Redesigning a minibinder against a Lentisphaerota protein

The target was a low-complexity protein from an unclassified member of the Lentisphaerota. Its binding site combined a largely hydrophobic patch on a helix with neighbouring loops bearing arginine, serine and tyrosine side chains. All the structures here were computed, and every judgment about binding came from a prediction of the interface, with nothing measured.

The target sequence: MPEMKQSKMFHFLRDGKIEDFNRELQRGTAVDLENADLRGVDLRGCNLKGVSLKGAYMSYTDLRGLDLRFSNLEGASIKSAKISGAYFPENIMPEEILMSVTQGTRMRTVKHHVYEEKGKEQ

The starting binder, 87 residues long: MSYLEKWLEDFERDFNESGHVSTHLVALYVQAIAIYQKGNKKAVKLLEELKKEYEELKEEGLMEDKYYEEDMKLINAMIEEAKKEEQ

In silico complex, binder last:
């Protein structure tokens, strides 16, 4: 079930206060968006570097221009999200992104053999 | 094979073989496949809508100029190819 978090950081996003979110993140405030209900939220301009979006519900969410390369998107769903210009993490195959945008599936990250790509997943 | 189909195959090959494709192109790749899956009769309209969306991102300062220009080159090429296929 999508979670309506009680934290100030979550409510900044729900209320469209992206600059407030970014300022508090830069100050080191902890962010918990795992399994969060972000459906229909406009996230443009949000800094999500290092923020986990694991299991987040982002149907119809505006993700345009976001740098998600350093976010954890394991289990997140983005059905009908706006993704133009977004940067996705390298550990998610484009087919996972396609299925999630079109069908609402939960995205899976790529698993690596210990001997092949040790250290690249950081 | 159409320009779109060739571009999609080249992107898939490069991603699968090297793992080093420009991350800014992944979203465009996904969008192009989704448009192609809806059939050629809708492609021109959907690609022109996509073009407008990228123009808005540029106007809002949400894309680096270099990447915007690369994406728009591809979008415009896809539109021209789709128009030929409507004939």
């Amino acid at each position: 079930m999508p979670e309506m978090k009680q934290s100030k950081m979550f409510h900044f996003l729900r209320d469209g206060k992206i600059e407030d979110f970014n300022r508090e993140l830069q100050r080191g405030t902890a962010v918990d968006l795992e399994n969060a209900d972000l459906r229909g939220v406009d996230l443009r301009g949000c800094n999500l570097k290092g923020v986990s979006l694991k299991g987040a519900y982002m149907s119809y969410t505006d993700l345009r221009g976001l740098d998600l390369r350093f976010s954890n998107l394991e289990g997140a769903s983005i059905k009908s999200a706006k993704i133009s210009g977004a940067y996705f993490p390298e550990n998610i195959m484009p087919e996972e992104i396609l299925m999630s945008v079109t069908q609402g599936t939960r995205m899976r990250t790529v698993k690596h053999h210990v001997y092949e790509e040790k250290g690249k997943e950081q | 094979m159409s320009y779109l189909e060739k571009w999609l195959e080249d992107f898939e090959r490069d991603f699968n073989e090297s793992g080093h494709v420009s991350t800014h192109l992944v979203a465009l790749y996904v969008q192009a496949i989704a448009i192609y899956q809806k059939g050629n009769k809708k492609a021109v309209k959907l690609l022109e809508e996509l073009k407008k969306e990228y123009e808005e991102l540029k106007e809002e300062g949400l894309m680096e100029d270099k990447y915007y220009e690369e994406d728009m080159k591809l979008i415009n090429a896809m539109i021209e190819e789709a128009k030929k296929e409507e004939q």

In the starting model, the binder's second helix lay across target I83, P94, I97 and L98, while its third helix faced target R44, R64 and S84. Each variant was made from the best design up to that point, the parent sequence, and compared with it. All changes were in the binder.

The first variant, A34R with E64N, left the design an about equally good binder in the prediction. On the second helix, A34 had only grazed target L98 and T102, whereas the longer arginine rested against both and against target V101. Loop position 64 brushed target Y87 with either side chain. The added contact brought no evident benefit, and the parent sequence stayed.

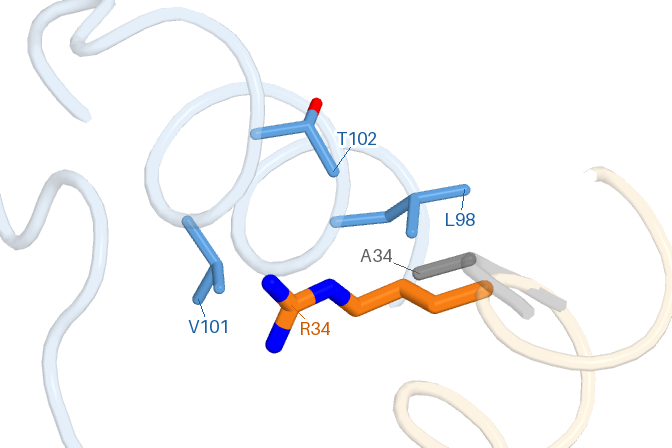
A34R beside target L98, V101 and T102, with the old side chain gray, the new one orange and target residues blue. Here and below, any dashes link polar atoms that lie close in one sampled model; the text goes by what most predictions agree on, which may be fewer bonds.

Next came F15Y, E53V and E56K. The predicted verdict was a large loss. On the first helix, F15 had leaned on target M93 and P94. On the third, E53 had formed a salt bridge with target R64 and a hydrogen bond to target S84, while E56 had no steady partner. Valine could make neither bond, and lysine added positive charge, so the third helix was a plausible culprit. The variant could not be placed reliably on the target, however, and was dropped.

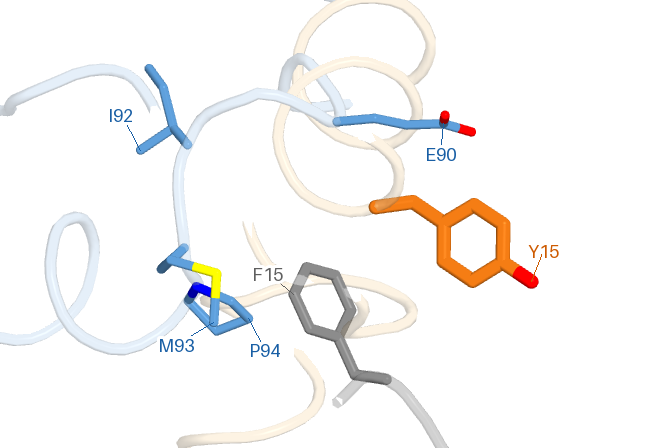
F15Y, laid onto the parent's pose, with target E90, I92, M93 and P94.

In the model, F11A, G19H and V30M appeared to leave the design far worse at binding. Binder F11 had only skimmed target P94, as loop residue G19 had target E90. Binder V30, by contrast, had nestled among target I83, I97 and L98. No dependable pose emerged to show whether methionine crowded that patch or the loss of the phenylalanine loosened the binder's own fold. The parent sequence was kept.

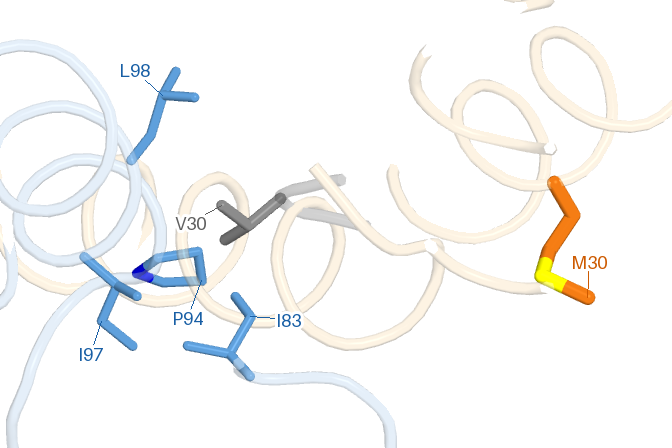
V30M, overlaid on the parent's pose, among target I83, P94, I97 and L98.

Predicted binding, given T23I and A27M, dropped sharply. Both positions lay on the second helix, where T23 had touched target R69 and A27 had sat against target I83. Isoleucine removed a hydroxyl beside a charged residue, and methionine needed much more room than alanine. Either might explain why the model found no convincing placement, and neither was retained.

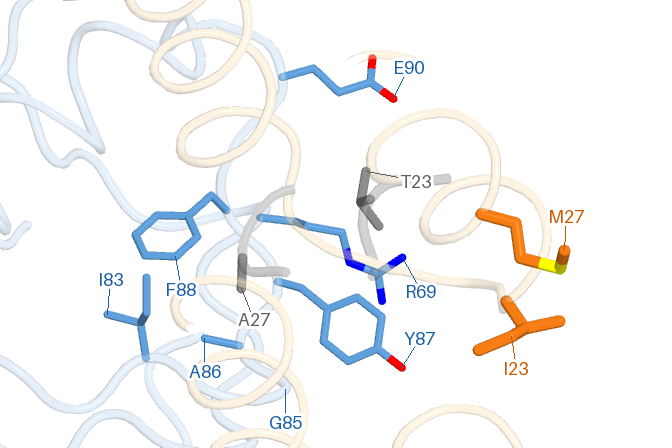
T23I and A27M, laid onto the parent's pose, near target R69, I83, Y87 and F88.

With E53K and L62M, the modelled interaction was severely undermined. Lysine reversed the charge of the side chain that had paired with target R64, probably turning attraction into repulsion. But L62, in the binder loop after the third helix, had rested on target R44, and its replacement could also have mattered. The new contacts were uncertain, and the variant was set aside.

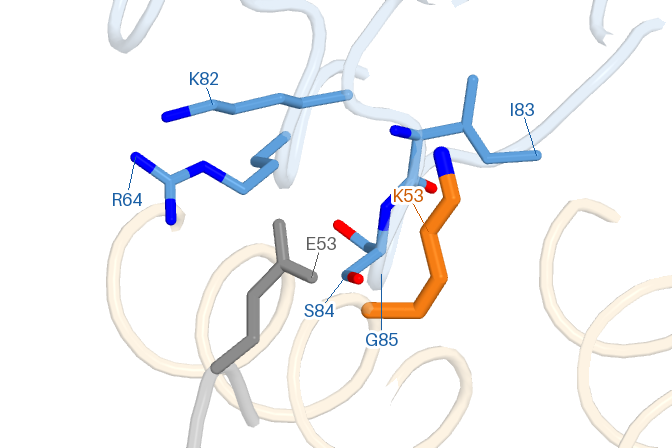
E53K, superimposed on the parent's pose, with target R64, K82 and S84.

The computed binding call for V30F with E60D was a large loss. An aromatic ring may have been too bulky for the space valine had occupied by target I83, I97 and L98. On the third helix, aspartate kept the charge of E60 but had less reach toward its salt-bridge partner, target R44. With no trustworthy pose, both explanations remained inferences, and the parent sequence stood.

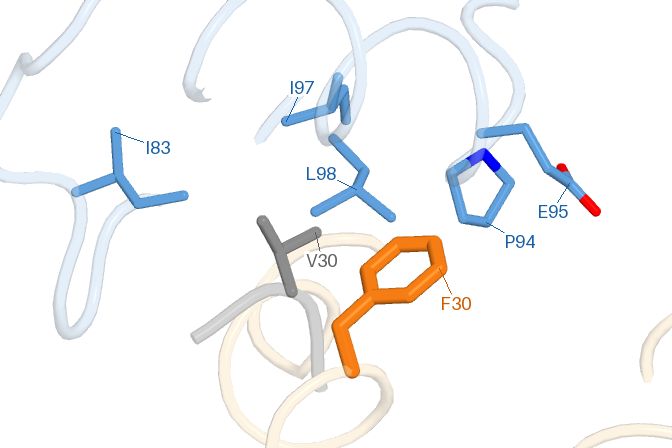
V30F with target I83, P94, I97 and L98.

V26A, Y29Q and E64K left the design a much weaker predicted binder. On the second helix, V26 had pressed on target P94, but alanine only grazed target F88 and I97. Glutamine kept the tyrosine's contact with target P94. Position 64, formerly just touching target Y87, now held a positive charge near target R69. Contacts did appear elsewhere, from binder H20, T23 and V30 to target E90, F88 and P94 respectively, but they seemingly could not offset the thinner packing and the repulsion. These changes were discarded.

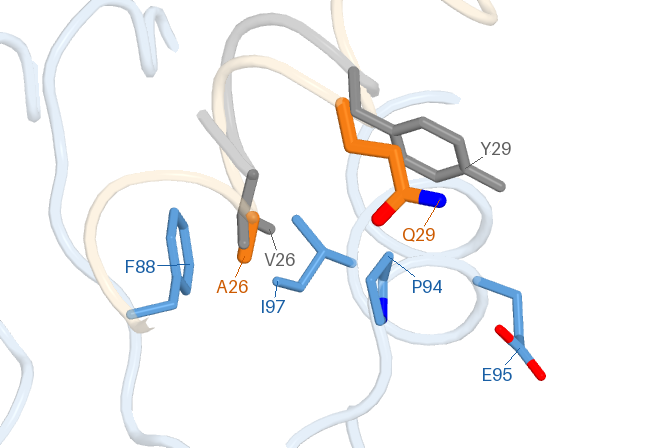
V26A and Y29Q beside target F88, P94, E95 and I97.

Then came V30D with L62M, and the computed verdict was a heavy loss. Aspartate put a charge where valine had met the target's hydrophobic patch, and burying a carboxylate without a partner is costly. That seemed the likelier cause, although the variant had no credible pose and L62M, beside target R44, was never tested alone. Neither change went forward.

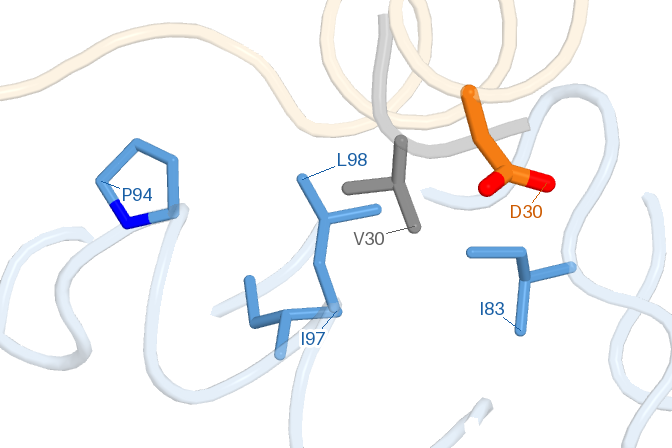
V30D among target I83, P94, I97 and L98.

In the model, Y54R, L57Y and L62I appeared to make binding far worse. Binder Y54 had lain against target S84, L57 against target R64 and S84, and L62 against target R44. A new positive charge near those arginines, a larger ring and a differently branched side chain could each have spoiled the fit. The model offered no firm arrangement to distinguish them, and the parent sequence remained.

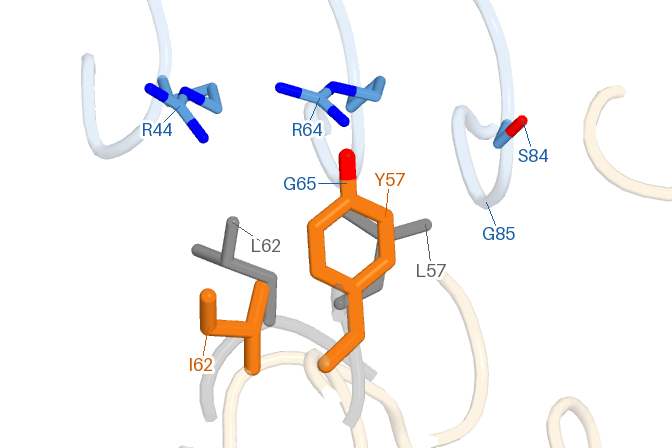
L62I and L57Y, laid onto the parent's pose, with target R44, R64 and S84.

Expected binding, given A27S, L57R and E60R, fell steeply. Arginines replaced both the leucine lying on target R64 and the glutamate paired with target R44, presumably setting like charges against each other. Serine also brought a polar group to the alanine's place by target I83. This variant could not be positioned with confidence and was abandoned.

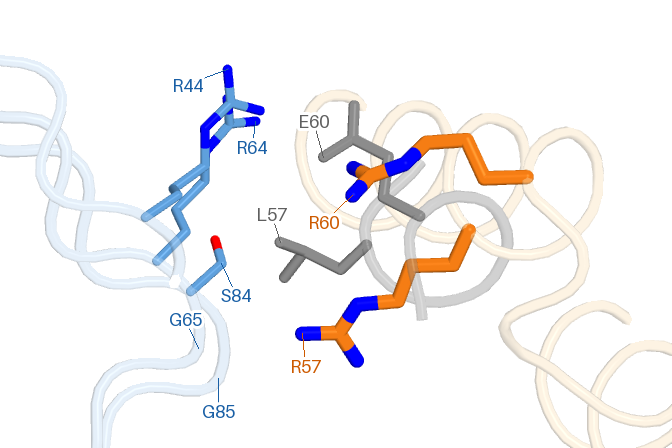
L57R and E60R, overlaid on the parent's pose, near target R44, R64 and S84.

Owing to H20Y and Q31M, the predicted interaction was badly undermined. Binder H20, in a loop, had no lasting contact, but Q31 on the second helix had touched target I83 and S84 and hydrogen-bonded to the serine. Methionine, though similar in size, lacked the amide for that bond. This was a reasonable explanation, but without a reliable pose the tyrosine could not be cleared. Both changes were dropped.

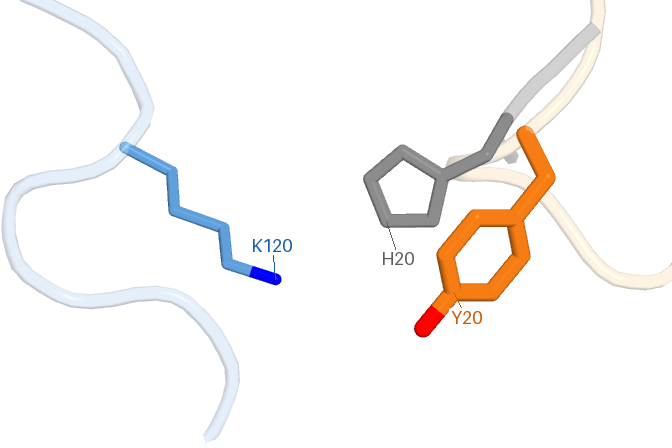
H20Y, superimposed on the parent's pose, with target K120.

The computed binding call for Y3E with T23N was a gain. Position 3, on the first helix, made no steady contact before or after. Where threonine had rested on target R69, asparagine also met target Y87 and Y115 and hydrogen-bonded to the backbone of target F88. The binder shifted, bringing its V30 onto target P94 and breaking the salt bridge from its E53 to target R64. An amide suits an exposed loop backbone, so T23N was the likelier contributor, though it was not isolated. This variant became the parent sequence.

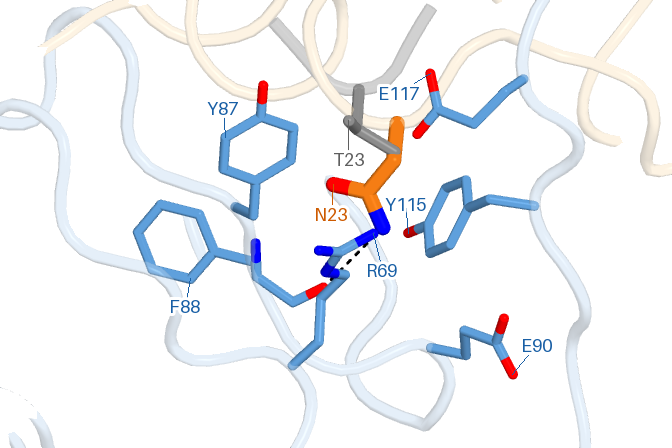
T23N with target R69, Y87, F88 and Y115.

V21F and E70D left this new parent a weaker binder in the prediction. Loop residue V21 had lain against target Y115, its backbone hydrogen-bonded to that of target E116. Phenylalanine went to target P94 instead, suggesting that the ring did not fit the original arrangement. Position 70, on the fourth helix, had no steady contact either way. Binder E53 regained the salt bridge to target R64, but binder E56 lost its own bridge to that arginine, and binder L62 came off target R44. The changes were not kept.

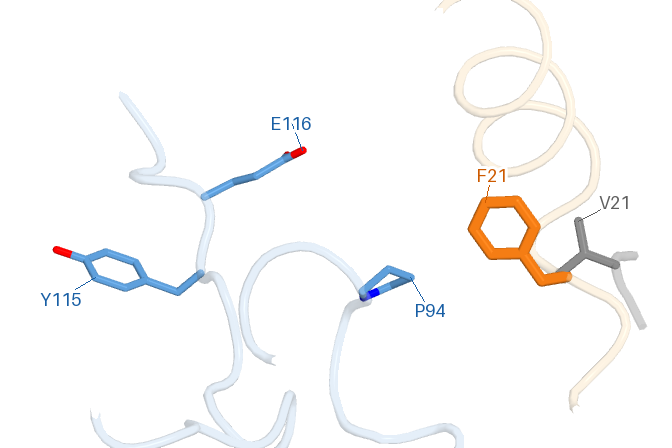
V21F beside target P94, Y115 and E116.

For N23Y, V30L and E56D, the predicted verdict was a large loss. Tyrosine removed the amide that had bonded to the backbone of target F88, leucine enlarged the side chain on the hydrophobic patch, and aspartate shortened the acid paired with target R64. Any of these could have contributed, and no secure pose was available to separate them. The parent sequence was unchanged.

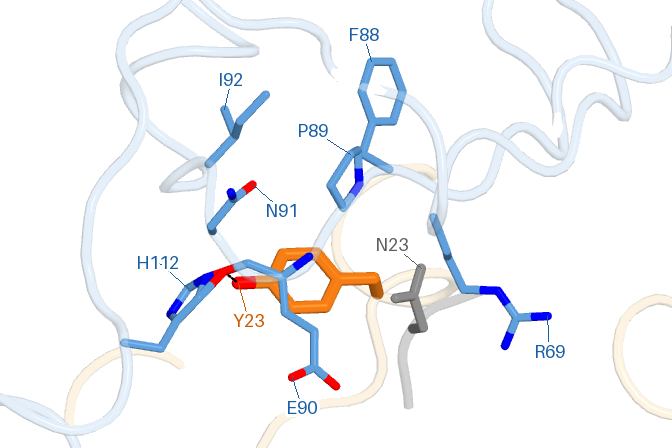
N23Y near target R69, F88, P89 and E90.

In the model, S22N and L62H appeared to leave the design worse at binding. Both changes were in loops. Binder S22 had hydrogen-bonded to the backbone of target K118, whereas asparagine found no regular partner. Histidine exchanged the leucine's firm contact with target R44 for glancing ones with target R44, G45 and G65. Binder N23 also slipped off target Y87. Both loops thus seemed to lose their grip, and the variant was set aside.

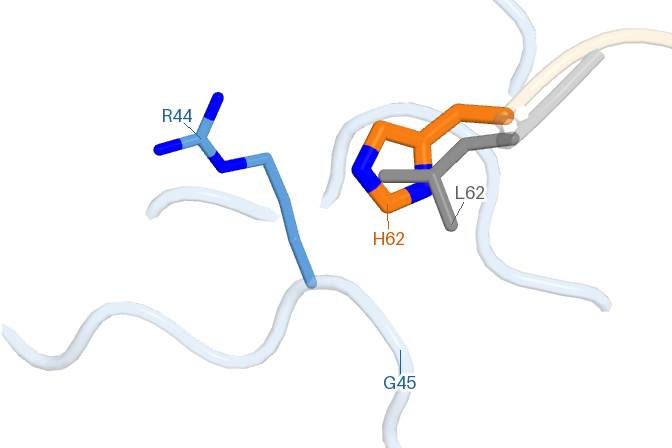
L62H beside target R44 and G45.

With I33V, E53D and K66D, the modelled interaction was reinforced. Valine preserved the second helix's contact with target L98. Binder E53 had been touching target R64 and hydrogen-bonding to target S84. The shorter aspartate did the same, but also settled against the serine and restored the salt bridge to the arginine. On the fourth helix, K66D removed a positive charge near target K120 without making a steady new contact. Elsewhere, binder F15 reached target V114, and binder N23 gained a hydrogen bond to target Y115 and a backbone hydrogen bond with target E117, while binder M63 left target G85. Better charge matching plausibly helped, though no single change could claim the credit. All three entered the parent sequence.

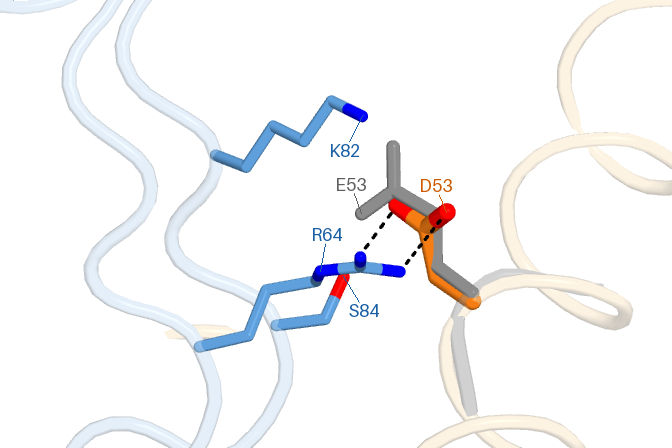
E53D with target R64, K82 and S84.

Owing to F15L and E55L, the predicted interaction was strengthened. On the first helix, phenylalanine had touched target M93, P94, V114 and Y115, of which leucine retained P94 and Y115. Position 55, on the third helix, had no steady target contact in either form, and binder N23 stopped leaning on target Y115 while keeping its hydrogen bond. The contacts did not explain the gain, although leucine's preference for helices might have played a part. Both changes were carried forward.

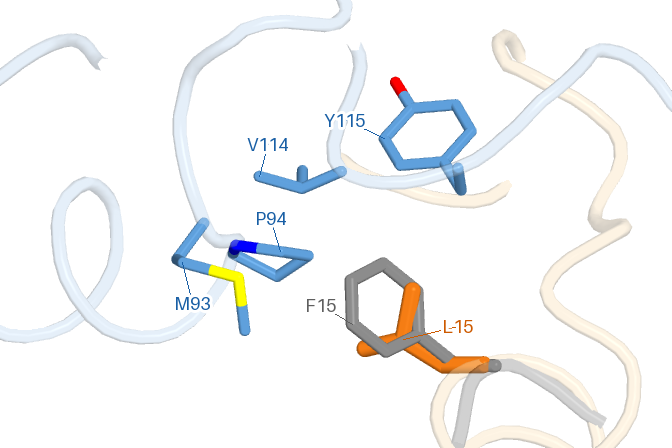
F15L beside target M93, P94, V114 and Y115.

That variant was the best overall, carrying Y3E, F15L, T23N, I33V, E53D, E55L and K66D. It was predicted to bind far better than the starting design, and its interface was modelled with confidence.

The final sequence: MSELEKWLEDFERDLNESGHVSNHLVALYVQAVAIYQKGNKKAVKLLEELKKDYLELKEEGLMEDDYYEEDMKLINAMIEEAKKEEQ

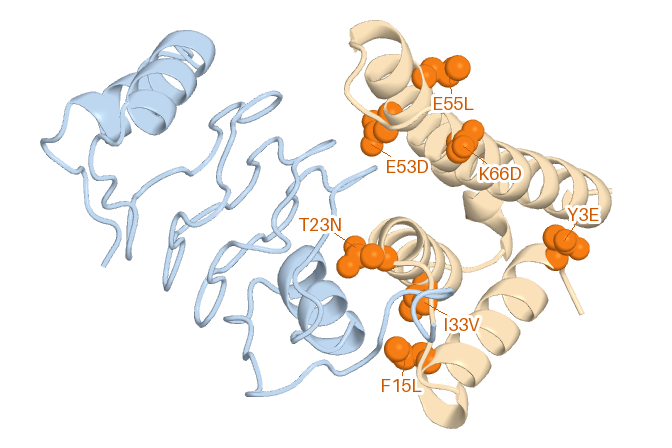
The whole final complex, with the target pale blue, the binder pale orange and side chains that differ from the start as orange spheres.

So what did this target want from a binder? On its hydrophobic patch, formed by I83, P94, I97 and L98, the predictions favored compact nonpolar side chains: binder V26, A27, V30 and V33, flanked by L15 and Y29. Every variant with a larger or charged residue at position 30 fared far worse, though each carried other changes too.

Facing target R44 and R64, the predictions favored acids at binder positions 53, 56 and 60, with leucines at 57 and 62 lying along the arginines, and binder Q31 and D53 hydrogen-bonding to target S84. They also favored asparagine at binder position 23 to reach the backbone of target F88, and the modest side chains of binder V21 and S22 beside target Y115 to K118. There the final design paired backbone with backbone through its G19 and V21, and its D14 formed a salt bridge with target K118. The things to avoid, as far as these combined changes could show, were extra bulk at binder positions 21, 23, 27 and 30, a charge on the hydrophobic patch, the loss of hydrogen bonds to the target's loops, and positive side chains facing its arginines.